# Mutating a minibinder against a glycosyl transferase

The target was a glycosyl transferase from the Terrabacteria group, possibly a single domain of it.

Target sequence: MITPMRSSRPTVSVVVPIYNVERYLRICVDSLLRQTLPNMEIILVDDGSPDSSGRIADELAAEHDCVKTIHQQNGGLGPARNTGIEHASGEYVGFVDSDDWVEHSMFKGLYDAAKRSHADIVFGGHKDIVNGKVNNVKPHPLAGMTLTDQSQILDIREKLFGHLPEDAEVEAFPMRVWTGIYRNDFLKEHRLRFKAILSEDTIFNLSAYQQAKVIAFTDGTAYCYRMDNQPSIMRTFSTKKLNQYEGFIDELFHIAEQDPRRERCLLRARRMAIDYCRLYIGLIAGGRLSWRKQLVETRRLTSSAMFHKYCQDYPLNKLPRQQRLFHEALLKNRLNTALLLLHVRQLLKKRIWK

Starting binder sequence: MRRRHRASASDRDQIFRALRKALRYARHRRSSGDGSSSARQARENLLYALLNVLFFDGDDDDDASDIYRVLRSMSFEDLLILAWFLLS

Computed backbone of the complex, before any changes:
């Protein structure tokens, strides 16, 4: 066993937040140990895991000099990532979720692009994985570009708030941190940190884009996002989720109110709010609640401060007809109808008509 | 076993055409301010067309059962909304 010597700064510090992932953690870390980029640092942040994840993290740190483990009280994904940033000594910092894995070339591709362009941030794309097989390949929409014009960066940043009514795009602009690396000095100079909220990556990137002078986008899609955790994603409805959605939407509106492009950013944020209402009611409909209980929970949403503050003034006529009719039903307090529309849509998506 | 074949695109088109026809008739009878007998028939025709669209394959899952019960109790206006939703 050779005692490591500190002769040079790590290239990339990869922050891996850990909570309740004993089945996946070794797969994730093994993929990081096999990266073609040399001199990497792996920082495992155990966020108070109730299962064996913390012990497995300690074993990995004992087995590999480039792996560190930090244990903390459960604080959520954002705080765990912040702990990783605080301990990161690499030139760049990356983020990998512990239930995912990455292909051999991921960090070399990102790092090489970062050095070539002198980037503050580099993003790539990803692959969706189901049952160990590639289900979809998702390049970054801006793959191959390098942005050095601050007005261009701010134009792109605006998309993180949500869609404008006239936008043709179906999918949200990528908000994720786990397909990218951030220059460590940049994170520290601007005190960029995650909040303990839902969609912490969106809020983080709104701040990061605002401060960045150079952002590069690679053609790579080497991040493997595990989608076959569907049973855990299909968790039963929880009233806590409404509070989490409210917290995110409140913060998004707070940032939009202060933005020089205030009116456009608020309009985009309103779209995000109504989309989240639809998502939340989808969770109600997908749970095991009786129809009567689903109506009660839907009414709880339509009586909420979030709904009254943010969901009243969107130009619904700009939405696809199905979404428009759904939101019109909500606003008119036709809750039985709104639930039925959503159940019907879910039923038709499950059918073999495809 | 042989009876449980996949619905063809032609079968689906015919079912949706029937729904579109039922919706047009229902909207016409409602806007005309006609008698309750004609409106009741238009509602029943629309409900039948909606049931055919939603349960074409004879689906037995729990969600389908809830949808069926709620659908049969819906107001005429709500059936119109659902039909228009499905035809988008």
């Amino acid at each position: 066993m050779i005692t490591p010597m500190r002769s040079s700064r790590p290239t990339v510090s990869v922050v891996v937040p850990i909570y309740n992932v004993e089945r996946y953690l070794r797969i994730c870390v093994d993929s990081l140990l096999r990266q073609t980029l040399p001199n990497m640092e792996i920082i495992l942040v155990d966020d108070g895991s109730p299962d064996s994840s913390g012990r497995i993290a300690d074993e990995l740190a004992a087995e590999h000099d480039c792996v560190k483990t930090i244990h903390q009280q459960n604080g959520g994904l954002g705080p765990a990532r912040n702990t990783g940033i605080e301990h990161a000594s690499g030139e760049y910092v990356g983020f990998v979720d512990s239930d995912d894995w990455v292909e051999h070339s991921m960090f070399k591709g990102l790092y090489d692009a970062a050095k070539r362009s002198h980037a503050d941030i580099v993003f790539g794309g990803h692959k969706d994985i189901v049952n160990g097989k590639v289900n979809n390949v998702k390049p970054h929409p801006l793959a191959g570009m390098t942005l050095t014009d601050q007005s261009q960066i701010l134009d792109i940043r605006e998309k993180l708030f949500g869609h404008l009514p006239e936008d043709a795009e179906v999918e949200a602009f990528p908000m994720r941190v786990w397909t990218g690396i951030y220059r460590n000095d940049f994170l520290k100079e601007h005190r960029l940190r995650f909040k303990a909220i839902l969609s912490e990556d969106t809020i983080f990137n709104l701040s990061a884009y605002q401060q960045a002078k150079v952002i590069a986008f690679t053609d790579g899609t080497a991040y493997c996002y595990r989608m076959d955790n569907q049973p855990s994603i299909m968790r039963t409805f929880s009233t806590k989720k409404l509070n989490q959605y409210e917290g995110f939407i409140d913060e998004l509106f707070h940032i939009a109110e202060q933005d020089p492009r205030r009116e456009r950013c608020l309009l985009r944020a309103r779209r995000m709010a109504i989309d989240y209402c639809r998502l939340y009611i989808g969770l109600i409909a997908g749970g095991r609640l009786s129809w009567r209980k689903q109506l009660v929970e839907t009414r709880r949403l339509t009586s909420s401060a979030m709904f009254h503050k943010y969901c009243q003034d969107y130009p619904l006529n700009k939405l696809p007809r199905q979404q428009r009719l759904f939101h019109e039903a909500l606003l008119k307090n036709r809750l039985n109808t709104a639930l039925l529309l959503l159940h019907v849509r879910q039923l038709l998506k499950k059918r073999i008509w495809k | 076993m042989r009876r449980r074949h996949r619905a063809s695109a032609s079968d689906r088109d015919q079912i949706f055409r029937a729904l579109r026809k039922a919706l047009r008739y229902a909207r016409h009878r409602r806007s005309s301010g006609d008698g309750s007998s004609s409106a009741r028939q238009a509602r029943e025709n629309l409900l039948y067309a909606l049931l055919n669209v939603l349960f074409f394959d004879g689906d037995d899952d729990d969600d389908a059962s809830d949808i069926y019960r709620v659908l049969r109790s819906m107001s005429f206006e709500d059936l119109l909304i659902l039909a228009w939703f499905l035809l988008s």

All structures and binding effects described here were computed, not measured.

## 1. Positions 54 and 78

The first mutant changed the binder's L to Y at position 54 and D to T at position 78. Predicted recognition of the target was far poorer than for the reference, meaning the best design so far, here the starting binder.

Binder L54 had rested on target V344, while binder D78 had formed a salt bridge with target R334 and a hydrogen bond with T337. The mutant could not be placed reliably. Tyrosine's bulk or the lost charge may have been responsible.

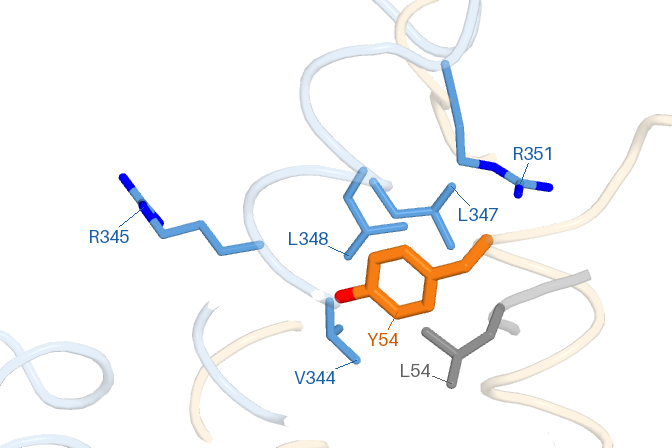
L to Y at position 54, overlaid on the reference pose, with the old side chain gray, the new one orange and target residues, including V344 and R351, blue. Dashes in these pictures mark polar contacts in a single prediction; the text goes by what most predictions agree on, which may be fewer bonds.

## 2. Positions 57 and 81

For D to E at position 57 with I to L at position 81, the prediction was that binding fell sharply.

Binder D57 had only grazed the target, whereas I81, in helix 4, lay against target R334 and T337. No dependable complex emerged, but the old contacts made the altered branching at 81 the likelier cause.

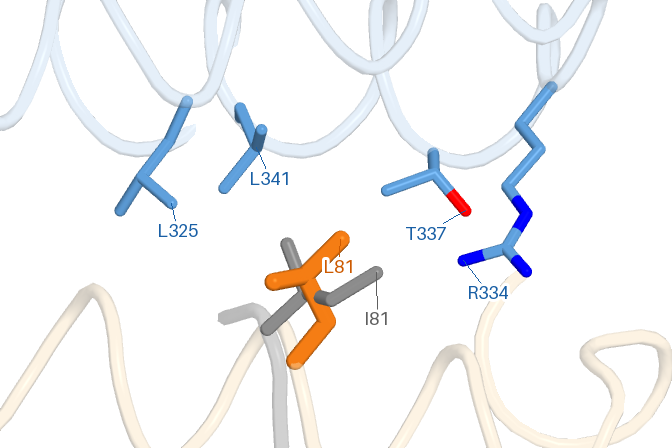
I to L at position 81, near target R334 and T337.

## 3. Positions 12, 67 and 81

With R to W at position 12, I to F at position 67 and I to Y at position 81, modelled binding was much worse.

Binder R12 had touched target W353, and binder I67 had nestled among target L340, H343, V344 and L347. Aromatic rings may have overcrowded the two isoleucine sites, though the new structure was too uncertain to tell.

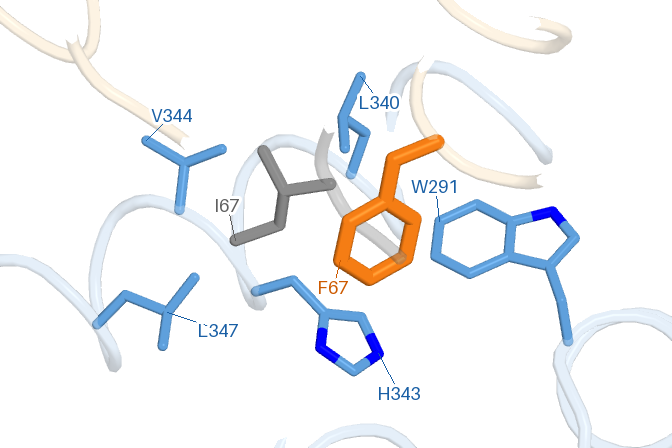
I to F at position 67, among target L340, H343, V344 and L347.

## 4. Positions 6 and 85

Against the reference, the mutant with R to K at position 6 and F to L at position 85 was predicted to bind far more weakly.

Binder R6 had no lasting contact, but F85 had pressed against target Q322, L325, L341 and R345. Leucine probably could not fill the ring's space, and the mutant had no convincing placement.

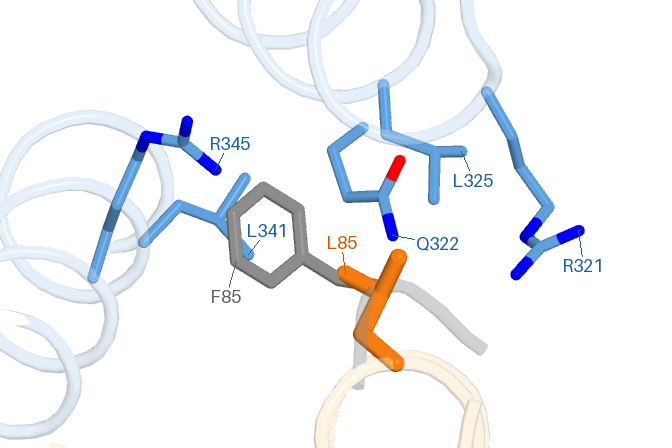
F to L at position 85, among target Q322, L325, L341 and R345.

## 5. Positions 16 and 59

In the mutant with F to A at position 16 and D to Y at position 59, predicted recognition was essentially intact, and the reference stayed.

Binder residue 16 made no steady contact in either form. Binder D59 had merely brushed target R351, and tyrosine found no partner, so apparently little was at stake.

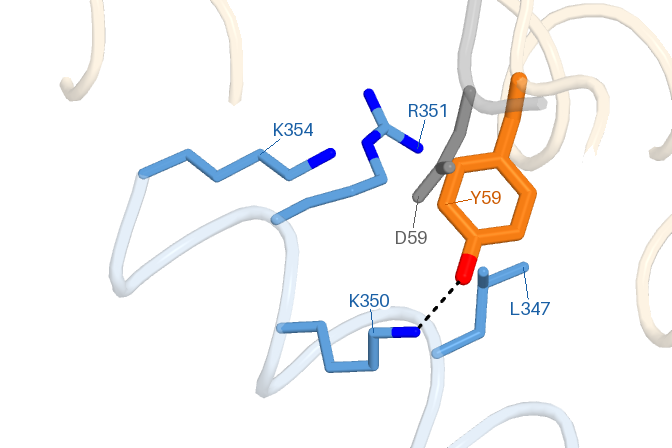
D to Y at position 59, with target K350 and R351.

## 6. Positions 9 and 86

For A to R at position 9 with L to V at position 86, computed binding went up. This mutant became the reference.

Binder residue 86 switched from target V344 to L348, and binder L54 gained packing against target L347 and L348. The new R9 only skimmed target K354. A better fit along this hydrophobic target helix seemed plausible, although neither mutation was tested alone.

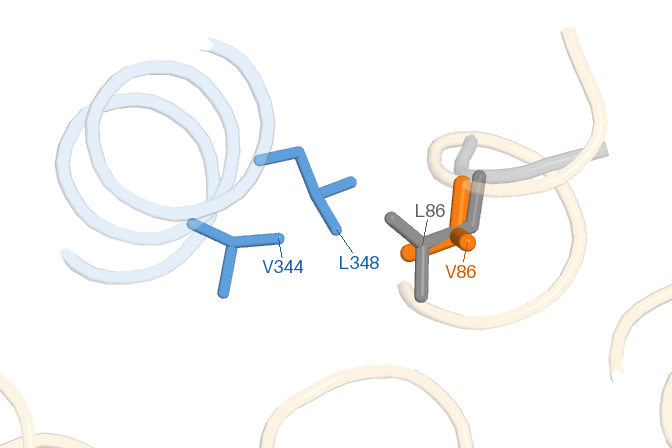
L to V at position 86, beside target V344 and L348.

## 7. Positions 55 and 70

With F to H at position 55 and V to A at position 70, expected binding was far worse.

Binder F55 had scarcely reached the target, but V70 had sat against target W291 and L340. Alanine may have left a gap in that nonpolar patch, though no trustworthy structure showed it.

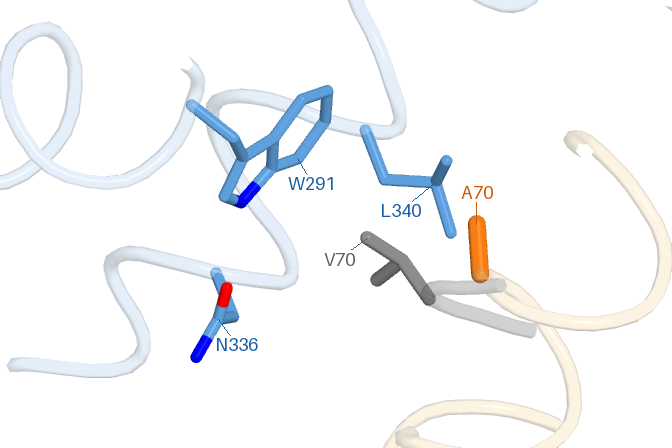
V to A at position 70, overlaid on the reference pose beside target W291 and L340.

## 8. Positions 6 and 85

Compared with the reference, the mutant with R to I at position 6 and F to M at position 85 bound much more weakly in the prediction.

Its position on the target was unresolved. Flexible methionine may have been a poor substitute for the flat ring, but binder R6 touched target I352 in this reference, so either mutation could have mattered.

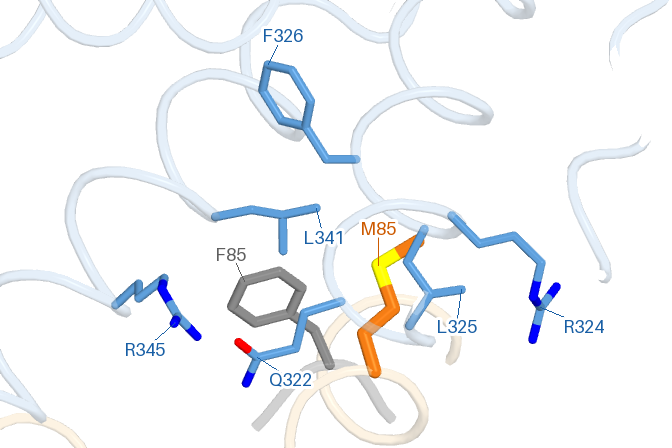
F to M at position 85, overlaid on the reference pose near target L325, L341 and R345.

## 9. Positions 12 and 63

In the mutant with R to I at position 12 and D to L at position 63, modelled recognition was about the same. Neither mutation was kept.

Binder residue 12 traded target W353 for I352, which binder F16 and F56 also reached, and binder L63 settled on target H343. However, binder I67 lost target L347, and binder I81 lost target R334. Gains and losses may have cancelled.

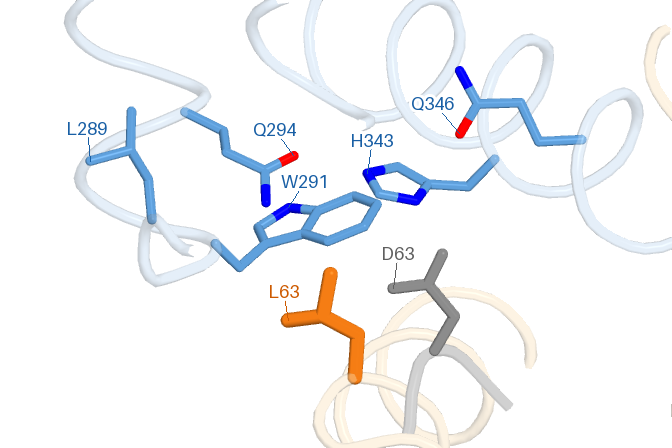
D to L at position 63, near target H343 and Q346.

## 10. Positions 12 and 85

For R to N at position 12 with F to V at position 85, predicted binding dropped steeply.

No reliable complex remained to inspect. Binder R12, which lay on target W353, had already proved replaceable, so suspicion fell on valine being too small to span target L325 and L341 as phenylalanine had.

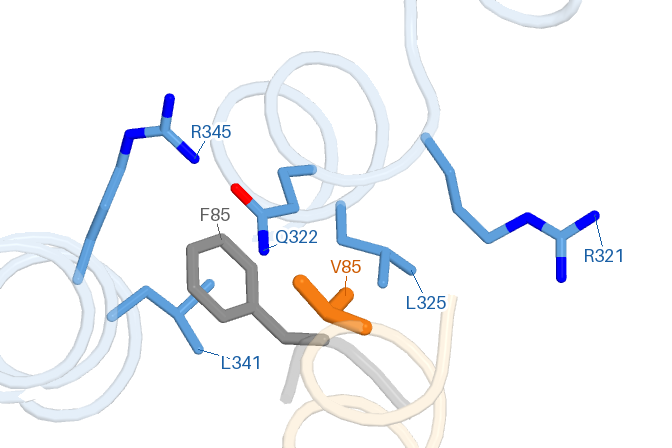
F to V at position 85, overlaid on the reference pose near target Q322, L325 and L341.

## 11. Positions 12, 45 and 84

With R to V at position 12, N to R at position 45 and W to E at position 84, computed binding was better. All three entered the reference.

Binder E84 preserved tryptophan's packing against target R321 and L325 and added a salt bridge to R321. Binder residue 12 left target W353, binder F16 gained target I352, and position 45 remained without steady contact. Pairing an acid with arginine was an attractive explanation, but no mutant isolated it.

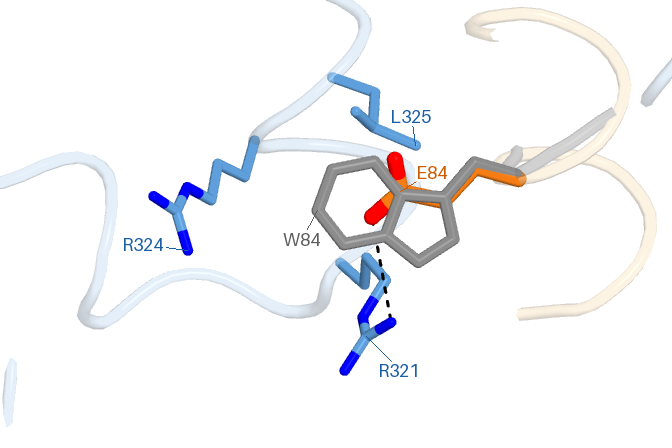
W to E at position 84, beside target R321, R324 and L325.

## 12. Positions 54 and 82

The mutant with L to V at both positions 54 and 82 was predicted to bind more tightly than the reference, and replaced it.

Binder V54 kept target V344 but gave up L347, L348 and a backbone hydrogen bond to R351. Binder V82 kept target L341 and exchanged V344 for L340. These contacts did not readily explain the gain.

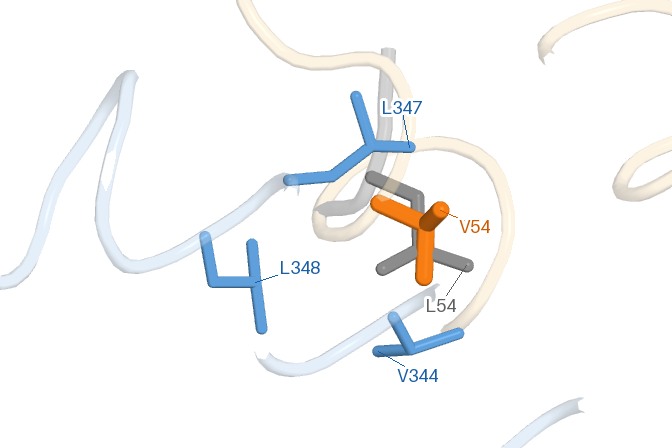
L to V at position 54, with target V344, L347 and L348.

## 13. Positions 28 and 57

In the mutant with H to R at position 28 and D to Q at position 57, expected recognition was roughly unchanged, and the reference stood. Neither binder position engaged the target steadily before or after, which probably explained the indifference.

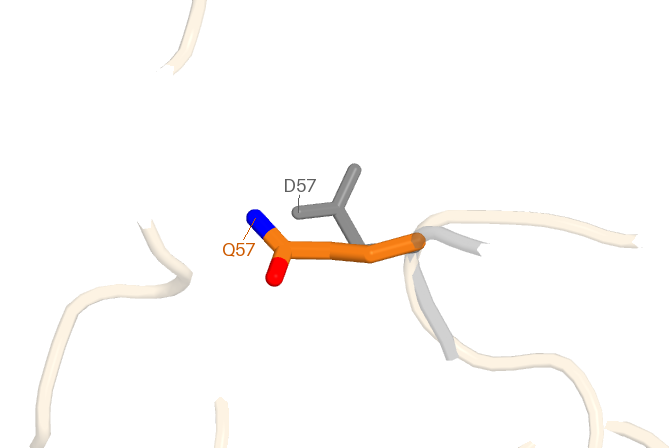
D to Q at position 57, with no target residue close enough to draw.

## 14. Positions 67, 71 and 84

For I to S at position 67, L to P at position 71 and E to R at position 84, modelled binding was far down.

Binder I67 and L71 had both covered target L340, and in this reference binder E84 formed salt bridges with target R321 and R324. The mutant lacked a credible placement, and each mutation was suspect: serine removes hydrophobic surface, proline disrupts helices, and arginine brings like charges together.

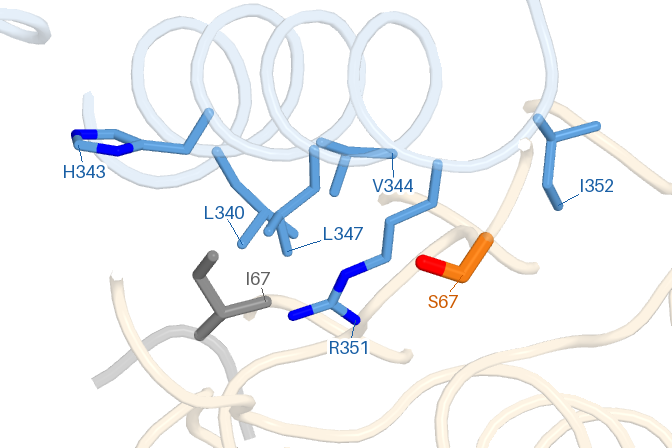
I to S at position 67, overlaid on the reference pose near target L340, H343 and L347.

## The resulting design

Mutant 12 was the best overall, with a confidently modelled interface and far better predicted binding than the start. It combined the mutations of mutants 6, 11 and 12.

Final sequence: MRRRHRASRSDVDQIFRALRKALRYARHRRSSGDGSSSARQARERLLYALLNVVFFDGDDDDDASDIYRVLRSMSFEDLLIVAEFVLS

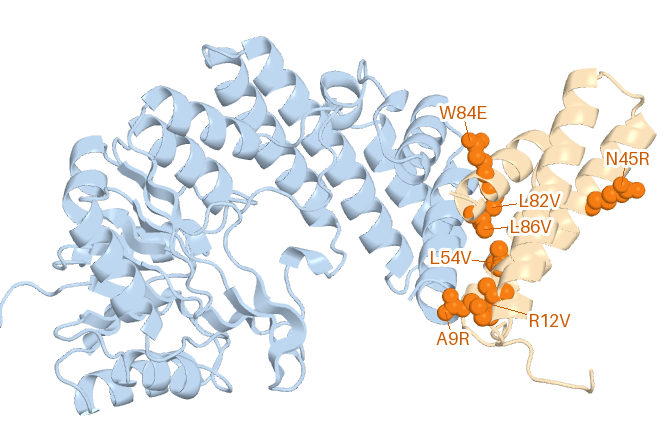
The final complex, with the target pale blue, the binder pale orange and side chains that differ from the start as orange spheres.

## What this target wants

The predictions favored a hydrophobic center built on binder helices 3 and 4: aliphatic I67, V70 and L71 around target L340, I81 against target R334 and T337, and the F85 ring against target L325 and L341. Compact valines suited binder positions 54, 82 and 86. Acids complemented the neighboring arginines, with binder D78 facing target R334 and binder E84 facing target R321 and R324.

The predictions argued most consistently against replacing binder F85 with a nonaromatic side chain. Other changes to avoid, each tested only alongside further mutations, were aromatics at binder positions 54, 67 or 81, leucine at 81, small residues at 67 or 70, proline in helix 3, and loss of either acid.